Biochemist: The target is a rhodanese domain protein from the Terrabacteria group: MKVIEYENYESYLGKLIDVQHPLDYEEFHDPRSKNIYADKLLLNPGLYLKKNETYYIMCRKGTLSRKVVRMLTFYGYDVVLVKNF

The starting antibody Fv, numbered sequentially along each chain, is: VH: QVQLKQSGPGLVQPSQSLSITCTVSGFSVTSSRVHWVRQSPGKGLEWLGVILYEGTAKYNTPFTSRLSINKDNSKSQVFFKMNSLQSNDTAIYYCARRARKPYGVIIYWGQGTLVTVSA VL: DILLTQSPVILSVSPGERVSFSCRASQSVNNELHWYQQRTNGSPRLLIKYISMLADGIPSRFSGSGSGTDFTLSINSVESEDIADYYCQQPYSLPRTFGAGTKLELK

Structure prediction before any mutation:
Amino acid sequence: MKVIEYENYESYLGKLIDVQHPLDYEEFHDPRSKNIYADKLLLNPGLYLKKNETYYIMCRKGTLSRKVVRMLTFYGYDVVLVKNF
Amino acid sequence: QVQLKQSGPGLVQPSQSLSITCTVSGFSVTSSRVHWVRQSPGKGLEWLGVILYEGTAKYNTPFTSRLSINKDNSKSQVFFKMNSLQSNDTAIYYCARRARKPYGVIIYWGQGTLVTVSA
Amino acid sequence: DILLTQSPVILSVSPGERVSFSCRASQSVNNELHWYQQRTNGSPRLLIKYISMLADGIPSRFSGSGSGTDFTLSINSVESEDIADYYCQQPYSLPRTFGAGTKLELK
């Protein structure tokens, strides 16, 4: 599983996706991120992601994003867990 | 509280090297990205480069051949060295660090080091 | 490189007036457009992050707006302590770039 510290993420590395529920995202998030709720993303990842791009996956607490990265990696996407937000 | 303190020479002869040390202090500053920016009357603010968490550096293209940024994590120090200075390198040189959370914007700046390259 | 073009070069205003600073990017910077204040002999000070978010400790007379490639910093009632240079900055693409600045001065 590919991992980066939140402190080391920058936008030129790739797109930042926050997988929190929209209500949690509205309350507090990194302004660089796009919200795609984990359940929607995992149901149909091809709707949101391209396999030739690198995505950086985060959430506020880290547990949901770890699940998403593990599953998207299994599906063949290039995804990196952003930890310690 | 994060603080950046700079040391280094103020007057440099043409073609000589510039060395500046940036000492960082604050909460849990164990792995930091430190940026370098200079400010000149003619060109304003220019981003020069950054030292990354793992100790490698990225440089702005015009400076790639003559700029070296290194660090010593045990001393919380970042070292800036630029070779072959000319008069148009006269500027105030800053080290700067971004806020860790929540938004990652550069907010902590050193006091600046005025570097004058004599004609 | 993403070029940030600031206008005007100098703003001359009386205390209490509203003033606006323009910054235009040569290509999209998403929402990663920040504004810095620099007083004489000082280091840059963050004012506005991500177009419109006020940085900690910055007075509410400062505001930011914009979208696409056209961005504005505003001061709704200028005070003497606001006399400074103002810079926009983008970290979206490397190299990180700054505008050339706008000088605010009193008449």

Structural biologist: All structures and binding effects here are computed, not measured.

Biochemist: How does heavy-chain S32K/Y103L with light-chain E32D fare?

Structural biologist: Heavy-chain Ser32 grazes the target's Glu7, and Tyr103 rests on its Asp30 and Pro31. Light-chain Glu32 hydrogen-bonds to target Ser11 and lies against target Arg32. The mutant ranks lower, so we keep the starting design. Its placement is too uncertain to read contacts or blame any one mutation.

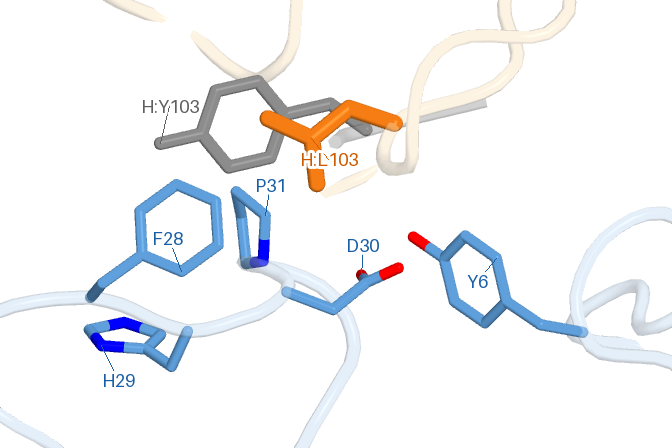
Heavy-chain Y103L near target Phe28, Asp30 and Pro31, with the old side chain gray, the new one orange and target residues blue. Only one of the repeated predictions is pictured each time, with dashes for its possible hydrogen bonds; the text follows the consensus of the predictions, so the two can differ.

Biochemist: What about heavy-chain R98K?

Structural biologist: Arg98, in CDR-H3, packs against target Glu7, hydrogen-bonds to its backbone and forms a salt bridge with Glu10, near the like-charged target Arg32. Predicted affinity is essentially unchanged, and arginine stays. Lysine keeps both charge interactions, although its Glu7 contacts and heavy-chain Arg97's bridge to Glu7 disappear. Retaining the positive charge may be enough.

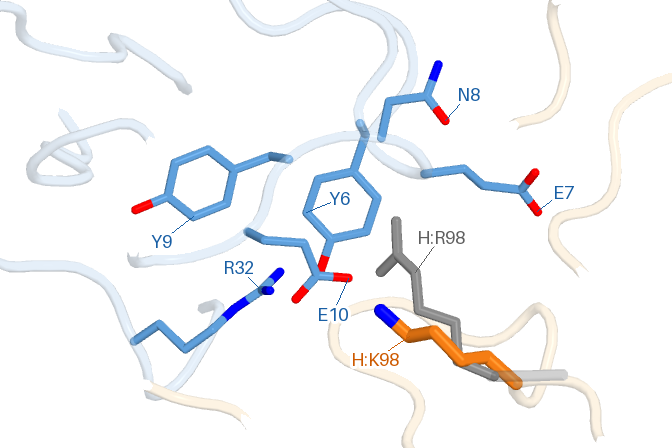
Heavy-chain R98K with target Glu7, Glu10 and Arg32.

Biochemist: And heavy-chain Y103F?

Structural biologist: This removes the hydroxyl from the CDR-H3 ring lying on target Asp30 and Pro31. The mutant ranks about the same and is not adopted. Phenylalanine also reaches target Phe28, His29 and Phe85, while heavy-chain Arg98 stops packing against Glu7. The hydroxyl seems dispensable, and wider contact brings no evident gain.

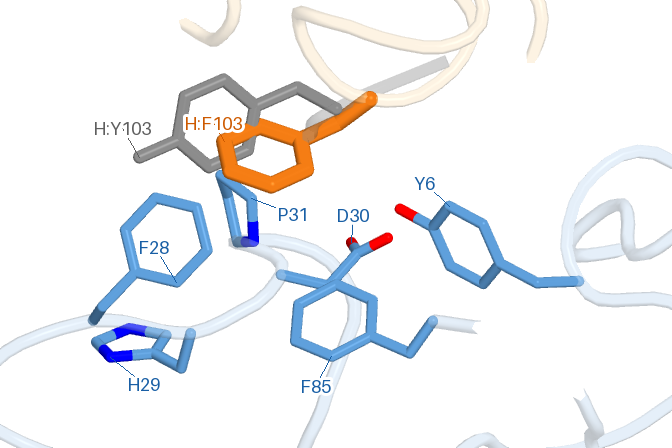
Heavy-chain Y103F with target Phe28, His29, Asp30, Pro31 and Phe85.

Biochemist: What does heavy-chain Y53H/Y103L with light-chain R96Y do?

Structural biologist: Tyr53, in CDR-H2, leans on target Asn8, Tyr103 covers Asp30 and Pro31, and Arg96, in CDR-L3, pairs with Glu10. Predicted affinity increases, making this the working design. His53 adds a hydrogen bond to Asn8, and Tyr96 swaps the salt bridge for a hydrogen bond. Leu103 contacts Phe28, Asp30 and Pro31, with its backbone bonded to target Tyr6, and heavy-chain Pro102 gains Phe85. The new bonds may help, but the credit cannot be divided.

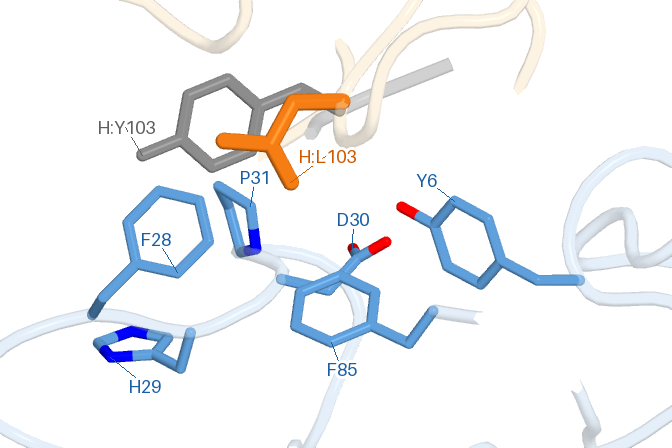
Heavy-chain Y103L with target Tyr6, Phe28, Asp30 and Pro31.

Biochemist: Suppose we then make heavy-chain L103G.

Structural biologist: That strips away the side chain covering target Phe28, Asp30 and Pro31. The ranking holds steady, and leucine stays. Glycine only brushes Phe28 and loses the Tyr6 bond, and light-chain Tyr96 lets go of Glu10. Heavy-chain Arg100, however, now bridges to Glu10 and packs against the like-charged target Arg32, so rearrangement may offset the losses.

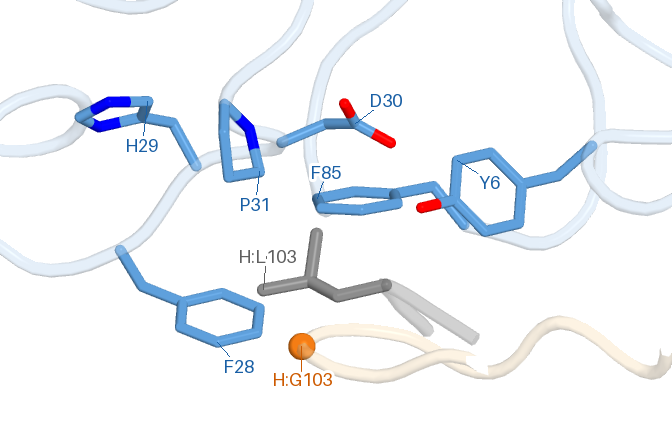
Heavy-chain L103G with target Tyr6, Phe28, Asp30 and Pro31.

Biochemist: How about light-chain Y50R?

Structural biologist: Tyr50, in CDR-L2, lies against target Pro31 and Arg32. By the model, the mutant is far less likely to bind, and we keep tyrosine. No reliable pose emerges. Plausibly, an aromatic face suits the proline ring and arginine side chain, whereas another positive charge repels Arg32.

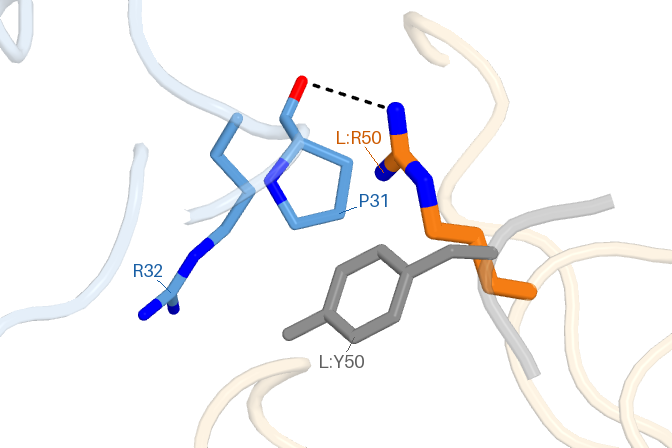
Light-chain Y50R with target Pro31 and Arg32.

Biochemist: What happens with heavy-chain R33K?

Structural biologist: Arg33, in CDR-H1, packs against target Asn8 and Glu10, bonding to the backbone of the first and forming a salt bridge with the second. The mutant ranks higher and becomes the working design. Lysine preserves both polar links, though it no longer packs against Glu10 and light-chain Tyr96 loses its bond there. The smaller charged tip may fit better, but the contacts do not explain the gain.

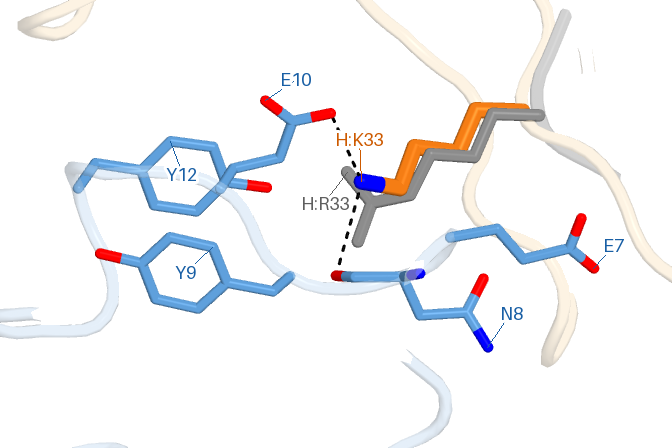
Heavy-chain R33K with target Asn8 and Glu10.

Biochemist: And light-chain L94N?

Structural biologist: Leu94, in CDR-L3, sits against target Tyr12. Predicted affinity decreases sharply, so leucine remains. Asparagine still meets Tyr12, but heavy-chain Lys58 switches from packing against that residue to hydrogen-bonding with it. Heavy-chain Lys33 loses its Asn8 bond and Leu103 loses Phe28, although Lys101 gains Phe85. A polar amide is probably a poorer partner for the Tyr12 ring.

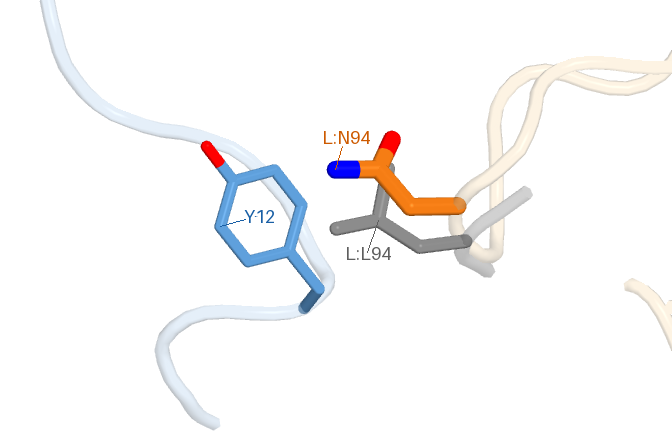
Light-chain L94N with target Tyr12.

Biochemist: What about heavy-chain L52K?

Structural biologist: Leu52, in CDR-H2, only skims target Tyr12. This mutant ranks lower and is dropped. Lysine makes equally little contact, and light-chain Tyr96 regains its Glu10 bond, so the contacts leave the decline unexplained.

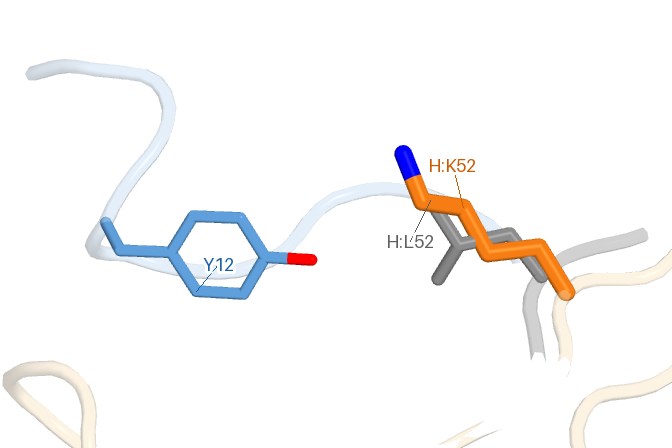
Heavy-chain L52K with target Tyr12.

Biochemist: How does heavy-chain K33N compare?

Structural biologist: Lys33 holds the backbone of target Asn8 and pairs with Glu10. The model finds the mutant less likely to bind, so lysine stays. Asparagine hydrogen-bonds to Glu10 but leaves Asn8. Light-chain Tyr96 also bonds to Glu10, and heavy-chain Arg100 packs against Glu7. These apparently cannot replace the reach and charge that lysine and arginine share.

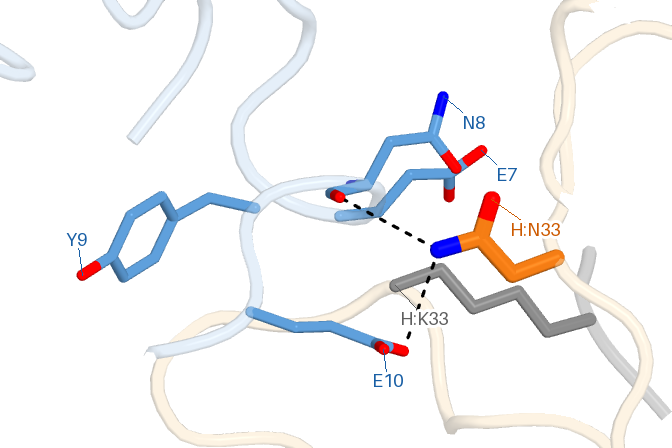
Heavy-chain K33N with target Asn8 and Glu10.

Biochemist: And light-chain Y96M?

Structural biologist: In the working design, Tyr96 has only glancing contact with target Glu10 and Tyr12. Predicted affinity decreases, and we retain it. Methionine finds no stable contact, heavy-chain Lys33 stops packing against Asn8, and light-chain Glu32 ends up near the like-charged Glu10. Tyrosine may support its neighbors while offering a polar group beside that acid.

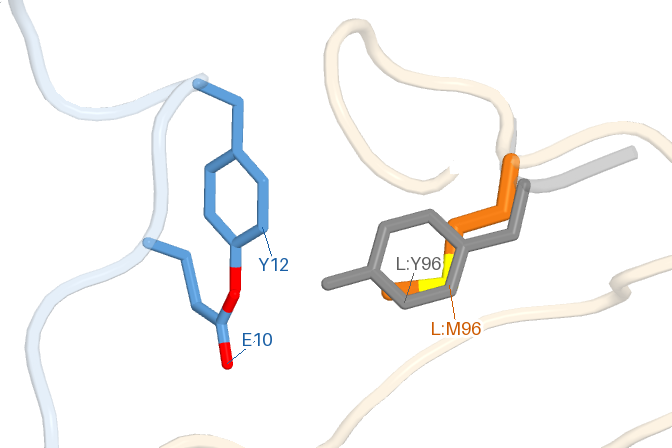
Light-chain Y96M with target Glu10 and Tyr12.

Biochemist: Take heavy-chain S31N/L103G with light-chain L94E.

Structural biologist: Ser31, in CDR-H1, brushes target Glu7 and Asn8. Leu103 bonds to Tyr6 and covers Phe28, Asp30 and Pro31, while Leu94 meets Tyr12. The mutant ranks much lower and is set aside, with no trustworthy pose. L103G alone is neutral in an earlier design, and L94E again puts a polar group by Tyr12, so I suspect the glutamate, though it is not isolated.

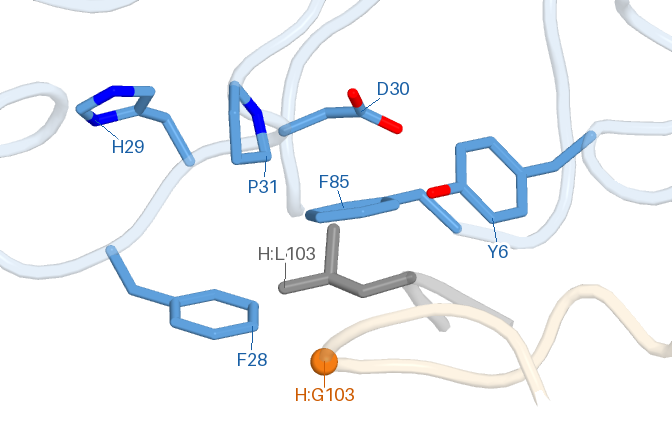
Heavy-chain L103G, overlaid on the working design's pose, with target Tyr6, Phe28, Asp30 and Pro31.

Biochemist: What comes of heavy-chain H53R with light-chain N30S/L94V?

Structural biologist: His53 packs against and hydrogen-bonds to target Asn8. Asn30, in CDR-L1, bonds to the backbone of target Arg32, and Leu94 lies on Tyr12. Predicted affinity decreases steeply, leaving the working design in place. Arg53 moves to Glu7, Ser30 has no lasting contact, and Val94 scarcely reaches Tyr12. Heavy-chain Lys33 also shifts from Asn8 to Glu7, and Lys58 leaves Tyr12, though Lys101 gains Phe85. Loosening several anchors together is the likely cost.

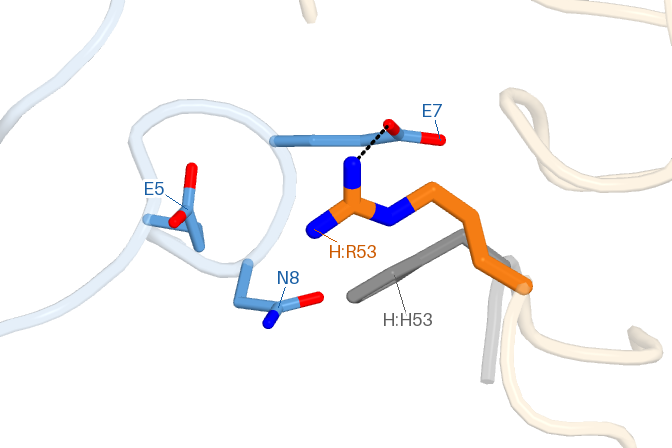
Heavy-chain H53R with target Glu7 and Asn8, the old binder overlaid on the new pose.

Biochemist: And heavy-chain K33L/R100Y with light-chain Y92F?

Structural biologist: Lys33 engages target Asn8 and Glu10, Arg100 grazes Glu7, and Tyr92, in CDR-L3, rests on Ser11. This mutant is much less likely to bind, by the model, and is not kept. Leu33 touches Asn8 and Glu10 without either polar link, although heavy-chain His35 now bonds to Glu10. Tyr100 packs against Glu7, and Phe92 stays on Ser11. Removing two positive charges beside these glutamates probably hurts, but the individual effects are unknown.

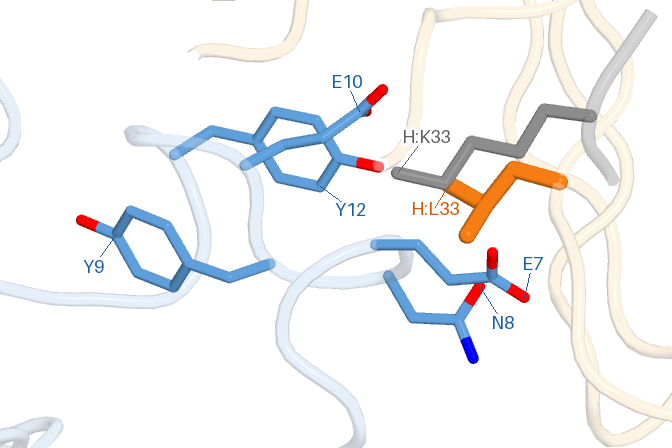
Heavy-chain K33L with target Glu7, Asn8 and Glu10.

Biochemist: What about heavy-chain R98K with light-chain Y50W/Y96M?

Structural biologist: Arg98 bonds to the backbone of target Glu7, near target Arg32. Tyr50 covers Pro31 and Arg32, and Tyr96 skims Glu10 and Tyr12. The combination ranks far lower, so the working design stands. Lys98 trades Glu7 for a Glu10 salt bridge, Trp50 keeps tyrosine's partners, and Met96 disengages, with light-chain Glu32 again near Glu10. Y96M is unfavorable alone and probably contributes, while tryptophan's share is unclear.

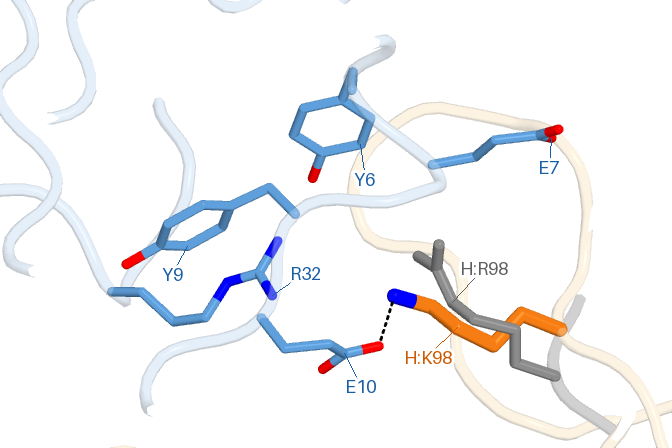
Heavy-chain R98K with target Glu7, Glu10 and Arg32.

Biochemist: And heavy-chain S32K by itself?

Structural biologist: Ser32, in CDR-H1, now has no consistent target contact. Predicted affinity increases, and this becomes the working design. Lysine only just reaches target Glu7, so longer-range attraction is a possible reason. The same mutation belongs to the lower-ranked first mutant, which shows how a combination can mislead about its parts.

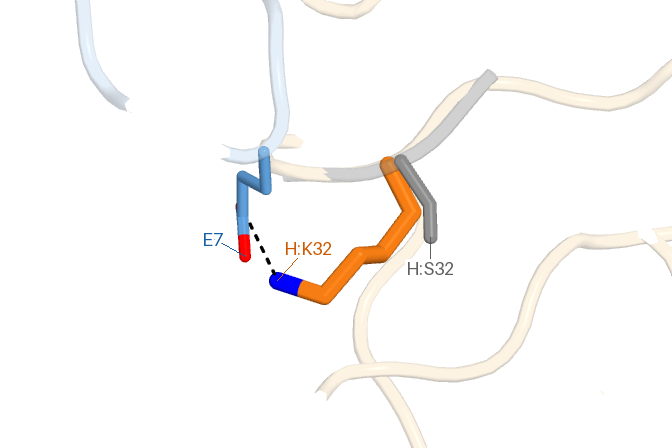
Heavy-chain S32K with target Glu7.

Biochemist: Which design ranks highest overall?

Structural biologist: That one, carrying heavy-chain S32K/R33K/Y53H/Y103L and light-chain R96Y. It ranks far above the start, and its interface is confidently predicted: VH: QVQLKQSGPGLVQPSQSLSITCTVSGFSVTSKKVHWVRQSPGKGLEWLGVILHEGTAKYNTPFTSRLSINKDNSKSQVFFKMNSLQSNDTAIYYCARRARKPLGVIIYWGQGTLVTVSA VL: DILLTQSPVILSVSPGERVSFSCRASQSVNNELHWYQQRTNGSPRLLIKYISMLADGIPSRFSGSGSGTDFTLSINSVESEDIADYYCQQPYSLPYTFGAGTKLELK

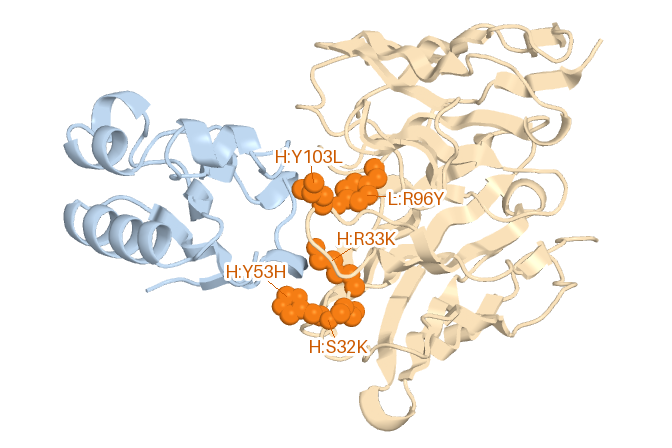
The final complex, with the target pale blue, the binder pale orange and side chains differing from the start as orange spheres.

Biochemist: What does this target want from a binder?

Structural biologist: The predictions favor positive charge around its Glu7 and Glu10. Heavy-chain Lys33 and Arg98 pair with Glu10 and Arg100 with Glu7, with Lys32 nearby. Heavy-chain His53 gives Asn8 a hydrogen-bonding ring, though its benefit is never isolated.

Target Tyr12 appears to want nonpolar packing, supplied by light-chain Leu94 beside heavy-chain Lys58. The target's Pro31 and Arg32 suit the aromatic light-chain Tyr50, with light-chain Asn30 and Asn31 bonding to their backbone, while light-chain Glu32 and Tyr92 hold Ser11. Heavy-chain position 103 tolerates quite different side chains.

The predictions argue against losing the charge at heavy-chain 33 or putting lysine at heavy-chain 52. On the light chain, they disfavor arginine at 50, a polar residue at 94 and methionine at 96.